The target was a eukaryotic cytochrome b5 heme-binding domain-containing protein: MERRLGAVELSKYNGRDEAPIYISVKGVVYDCSAAAEFYGPGASYHVFAGKEVSRCLAKMLISDEEANAGWCNLTEEHREALDEWSAKYNEKYPVVGRFLPDDQFEERGAAMEP

The starting antibody Fv, numbered sequentially along each chain, was: VH: EVQLQESGPSLVKPSQTLSLTCSVTGDSQRMLYWSWIRKFPGNKLEYMGYILQDLERGYHPSLKSRISITRDTSKNQHYLQLSSVTTEDTATYYCANTFNGYWGEGTLVTVSA VL: DIVLTQSPATLSVTPGDSVSLSCRASQSIGKRLHWYQQKSHESPRLLIKYASNLLSGIPSRFSGSGSGTDFTLSINSVETEDFGMYFCQQSKGRLETFGGGTKLEIK

All structures and binding changes here were predicted by computer, not measured.

## Mutant 1: VH F99Y

VH Phe99, in CDR-H3, lay against the target's Lys59, Met60, Glu77 and His78. With F99Y, the binder likely ranked alongside the starting design, which remained the working design. Tyrosine kept that packing and added a hydrogen bond to the backbone of target Ala58, without evident benefit.

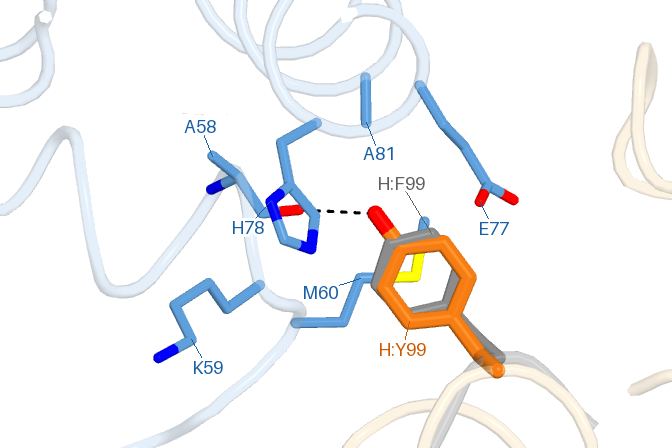
VH F99Y is shown near target Ala58, Lys59, Met60, Glu77 and His78, with the old side chain gray, the new one orange and the target blue. Only one of the repeated predictions is pictured each time, with dashes for its possible hydrogen bonds; the text counts only contacts that most of the models share.

## Mutant 2: VH Q53E

VH Gln53, in CDR-H2, touched the target's Tyr45 and Trp85. When Q53E was made, predicted binding stayed put, and the replacement was dropped. Glutamate kept only Tyr45, while VH Gln29 gained a hydrogen bond to target Ser63, perhaps offsetting the loss.

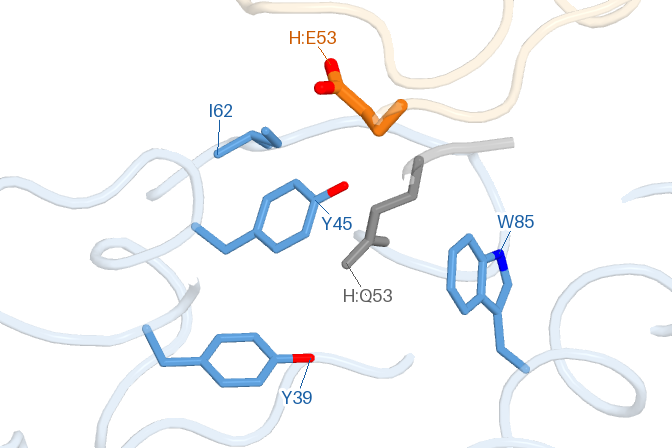
VH Q53E is shown with target Tyr39, Tyr45, Ile62 and Trp85.

## Mutant 3: VL Y50N

VL Tyr50, in CDR-L2, rested on the target's Glu77. The computed outcome for Y50N was a gain, making this the working design. Asparagine only grazed Glu77, and VH Leu55 lost contact with target Trp85. Lost contacts did not explain the gain, though a smaller side chain may have eased crowding.

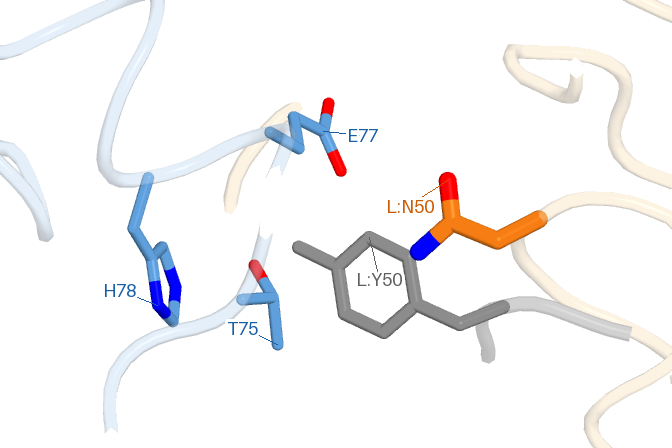
VL Y50N is shown with target Thr75, Glu77 and His78.

## Mutant 4: VH L32P

VH Leu32, in CDR-H1, nestled among the target's Tyr45, Phe48, Met60, Leu61 and Ile62, and formed a backbone-to-backbone hydrogen bond with Met60. With L32P, the binder likely ranked below the working design, so leucine stayed. Proline reached target Trp85 but lost Phe48, Leu61 and the hydrogen bond. Its short ring and missing backbone NH probably suited this site poorly.

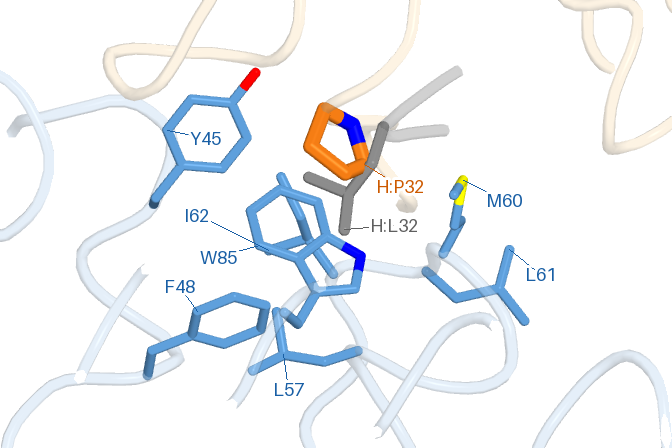
VH L32P is shown with target Tyr45, Phe48, Met60, Leu61, Ile62 and Trp85.

## Mutant 5: VH F99V

VH Phe99 now contacted the target's Ala81 as well as Lys59, Met60, Glu77 and His78. When F99V was made, predicted binding fell sharply, and phenylalanine stayed. The complex could not be modelled reliably. Valine was presumably too small to span the surface the ring had covered.

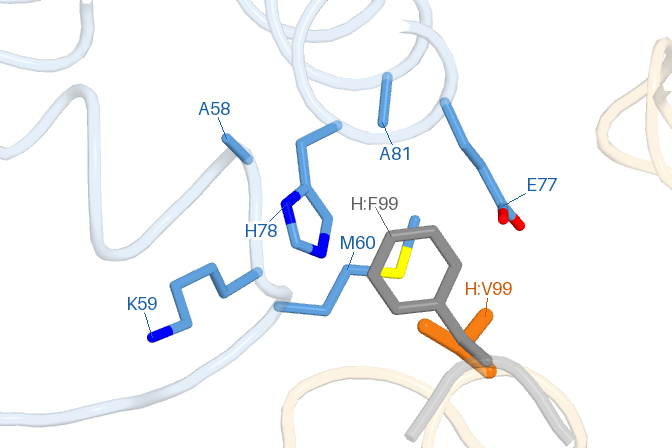
VH F99V is shown with target Lys59, Met60, Glu77, His78 and Ala81.

## Mutant 6: VL K92I and R94L

In CDR-L3, VL Lys92 had no consistent partner, while VL Arg94 formed a salt bridge with target Glu84 and sat near the like-charged target Lys88. The computed outcome for K92I with R94L was a loss, and neither was kept. VL Ile92 brushed Glu84, VL Leu94 touched target Met60, and VH Thr73 left target Ser44. Removing positive charge near an acidic surface may have hurt, but the replacements' effects could not be separated.

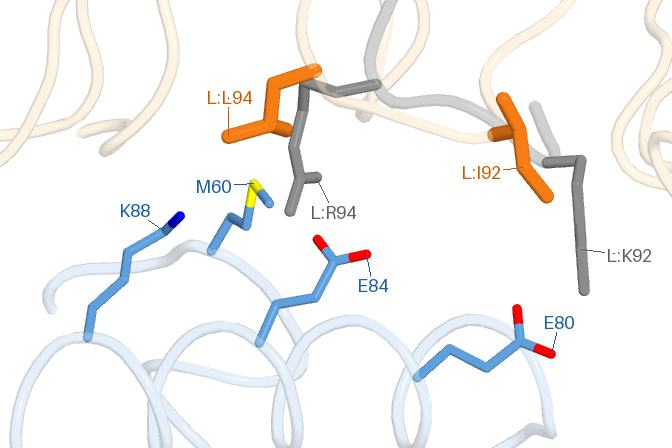
VL K92I and R94L are shown with target Met60, Glu80, Glu84 and Lys88.

## Mutant 7: VL N50K

VL Asn50 made only glancing contact with the target's Glu77. With N50K, the binder likely ranked below the working design, so asparagine stayed. Lysine lay along Glu77 and formed a salt bridge with target Glu80, yet this did not help. Since tyrosine had also trailed asparagine, the position seemed to prefer a small residue.

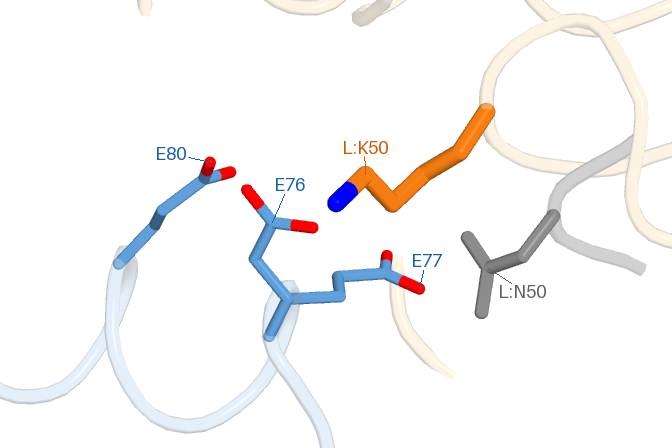
VL N50K is shown with target Glu76, Glu77 and Glu80.

## Mutant 8: VH Y33L

VH Tyr33, in CDR-H1, leaned on the target's Met60. When Y33L was made, predicted binding held steady, and the working design was unchanged. Leucine kept the contact, suggesting that Met60 needed a nonpolar neighbor here but no aromatic ring.

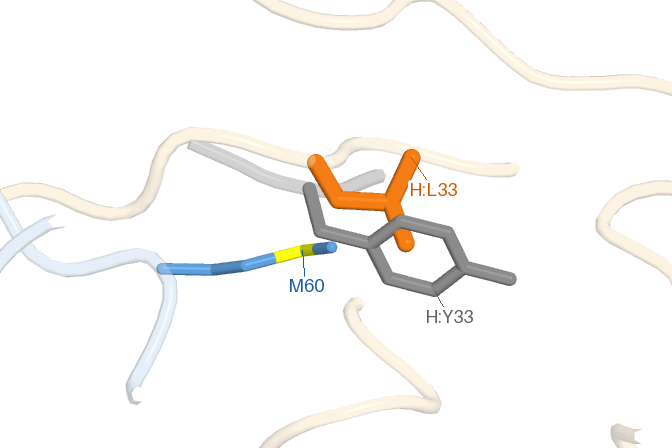
VH Y33L is shown with target Met60.

## Mutant 9: VH F99Y

VH Phe99 still covered the target's Lys59, Met60, Glu77, His78 and Ala81, in a design that now carried VL Y50N. The computed outcome for F99Y was a gain, and it joined the working design. Tyrosine lost Ala81 but again hydrogen-bonded to the target's Ala58 backbone. That bond had brought no gain in mutant 1, so its value may have depended on VL Asn50, although the contacts did not show how.

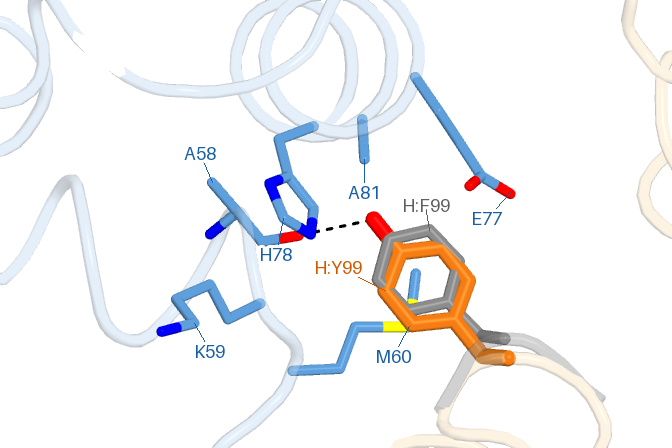
VH F99Y is shown with target Ala58, Lys59, Met60, Glu77, His78 and Ala81.

## Mutant 10: VH L32P

VH Leu32 retained its backbone bond to target Met60 and its packing against Tyr45, Phe48, Met60, Leu61 and Ile62. With L32P, the binder likely ranked far below the working design, and the replacement was discarded. Proline touched only target Met60 and Trp85. Despite new packing elsewhere, VH Asn100 lost its bond to target Lys59 and VL Arg94 its bridge to target Glu84, suggesting that Leu32 helped seat the whole interface.

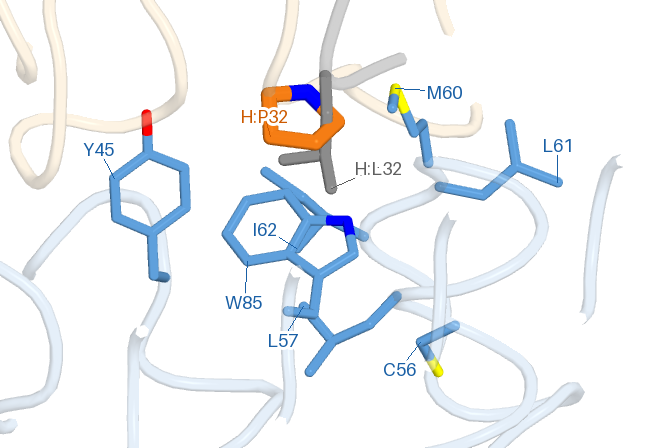
VH L32P is shown with target Tyr45, Met60, Leu61, Ile62 and Trp85.

## Mutant 11: VH E56W

VH Glu56, in CDR-H2, formed a salt bridge with the target's Lys88. When E56W was made, predicted binding went up, and this became the working design. Tryptophan lay against target Trp85, Lys88 and Lys92, and VH Gln53 gained a hydrogen bond to target Tyr89. Covering an aromatic ring and the lysines' hydrocarbon stems probably outweighed losing both that bridge and the one between VL Arg94 and target Glu84.

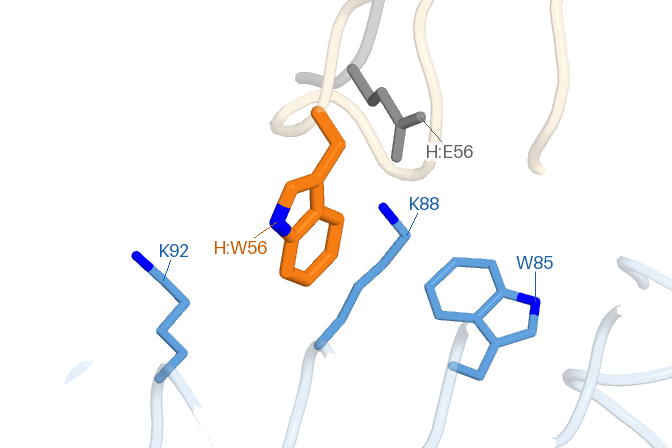
VH E56W is shown with target Trp85, Lys88 and Lys92.

## Mutant 12: VH N100D

VH Asn100, in CDR-H3, hydrogen-bonded to the backbone of target Lys59. The computed outcome for N100D was a large loss, so asparagine stayed. Aspartate found no lasting partner, and packing against target Lys59, Leu61 and Ile62 was lost elsewhere. Asparagine probably donated its bond to a backbone carbonyl, which charged aspartate could not do.

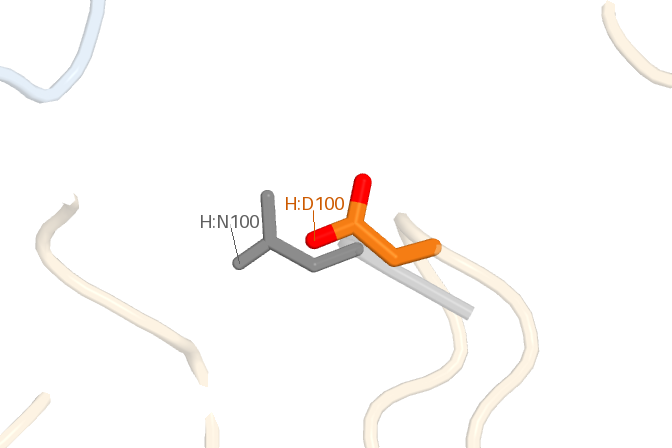
VH N100D is shown with the old binder laid onto the new pose and no target residue close enough to draw.

## Mutant 13: VH Y99M and VL R32G

VH Tyr99 bonded to the target's Ala58 backbone and covered Lys59, Met60, Glu77, His78 and Ala81. VL Arg32, in CDR-L1, touched target Glu76 and Glu77 and formed a salt bridge with Glu80. With Y99M and R32G, the binder likely ranked far below the working design, and both were dropped. No dependable binding arrangement emerged. Losing the ring, the charge or both could have been responsible.

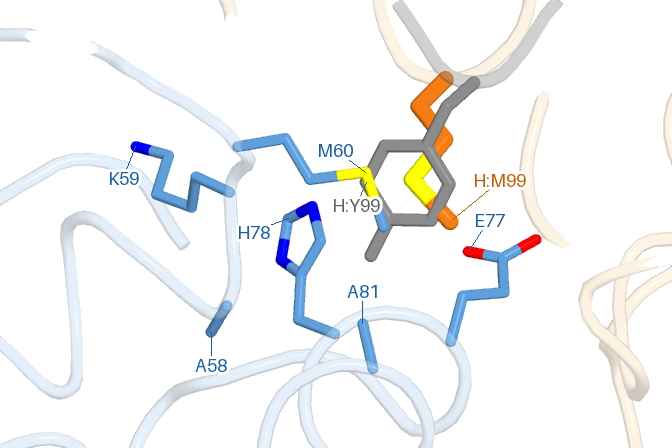
VH Y99M is shown with target Ala58, Lys59, Met60, Glu77, His78 and Ala81.

## Mutant 14: VH Y33I and VL G93F

VH Tyr33 rested on target Met60, while VL Gly93, in CDR-L3, had no regular target contact. When Y33I and G93F were made, predicted binding rose, and both entered the working design. VH Ile33 kept Met60, and VL Phe93 remained without a steady partner. VH Leu32 gained contacts with target Tyr45 and Leu57, and VL Arg94 regained its bridge to target Glu84. The benefit may have been indirect, and neither replacement could be credited alone.

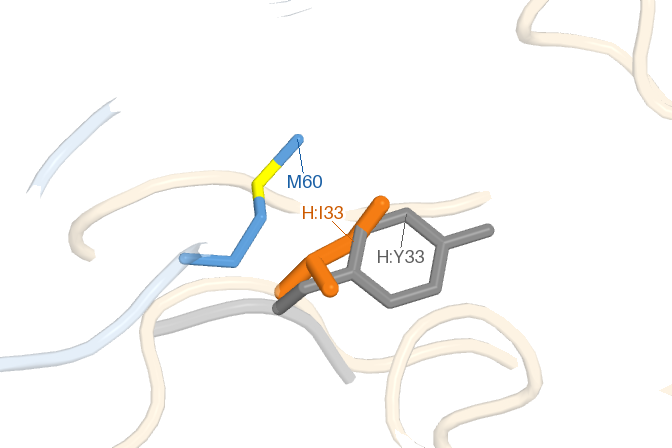
VH Y33I is shown with target Met60.

## Mutant 15: VL K92N

VL Lys92 by now formed a salt bridge with the target's Glu80. The computed outcome for K92N was a large loss, so lysine stayed. The complex could not be placed with confidence, perhaps because short, neutral asparagine could not supply that charge pairing.

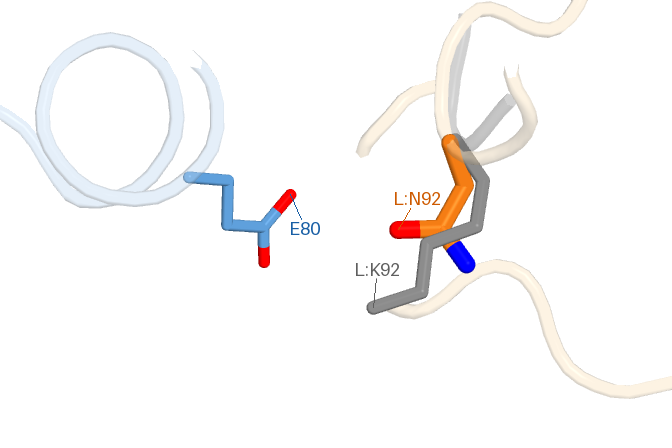
VL K92N is shown with target Glu80, with the mutant laid onto the earlier design's pose.

## The final design

Mutant 14 was the best overall, carrying VH Y33I, E56W and F99Y with VL Y50N and G93F. It was predicted to bind far better than the starting design, through a confidently modelled interface.

Its sequence was: VH: EVQLQESGPSLVKPSQTLSLTCSVTGDSQRMLIWSWIRKFPGNKLEYMGYILQDLWRGYHPSLKSRISITRDTSKNQHYLQLSSVTTEDTATYYCANTYNGYWGEGTLVTVSA VL: DIVLTQSPATLSVTPGDSVSLSCRASQSIGKRLHWYQQKSHESPRLLIKNASNLLSGIPSRFSGSGSGTDFTLSINSVETEDFGMYFCQQSKFRLETFGGGTKLEIK

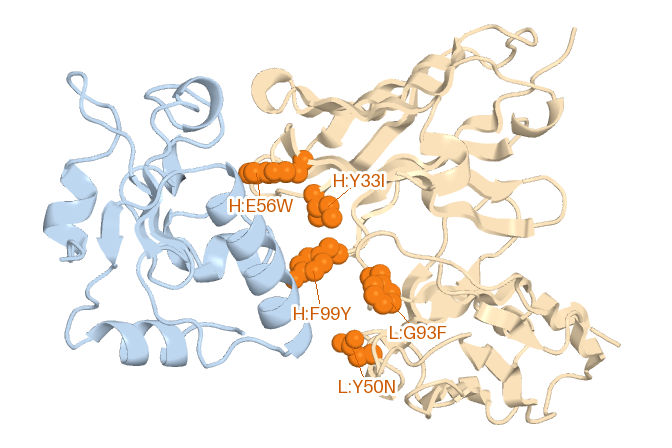
The final complex is shown with the target pale blue, the binder pale orange and side chains that differ from the start as orange spheres.

The predictions favored a binder built around the target's Met60 and its nonpolar neighbors. VH Leu32 supplied hydrophobic packing and a backbone hydrogen bond there, while VH 33 accepted tyrosine, leucine or isoleucine. VH 99 called for an aromatic ring, preferably tyrosine in the later background, and VH 100 for asparagine's neutral amide beside the target's Lys59 backbone. At VH 56, tryptophan suited target Trp85, Lys88 and Lys92 better than glutamate did.

The target's acidic Glu76, Glu80 and Glu84 appeared to want the positive charges of VL Arg32, Lys92 and Arg94, though only Lys92 was tested alone. The predictions argued against proline at VH 32, valine at VH 99, aspartate at VH 100, uncharging VL 92, and large residues at VL 50, even one that added a salt bridge.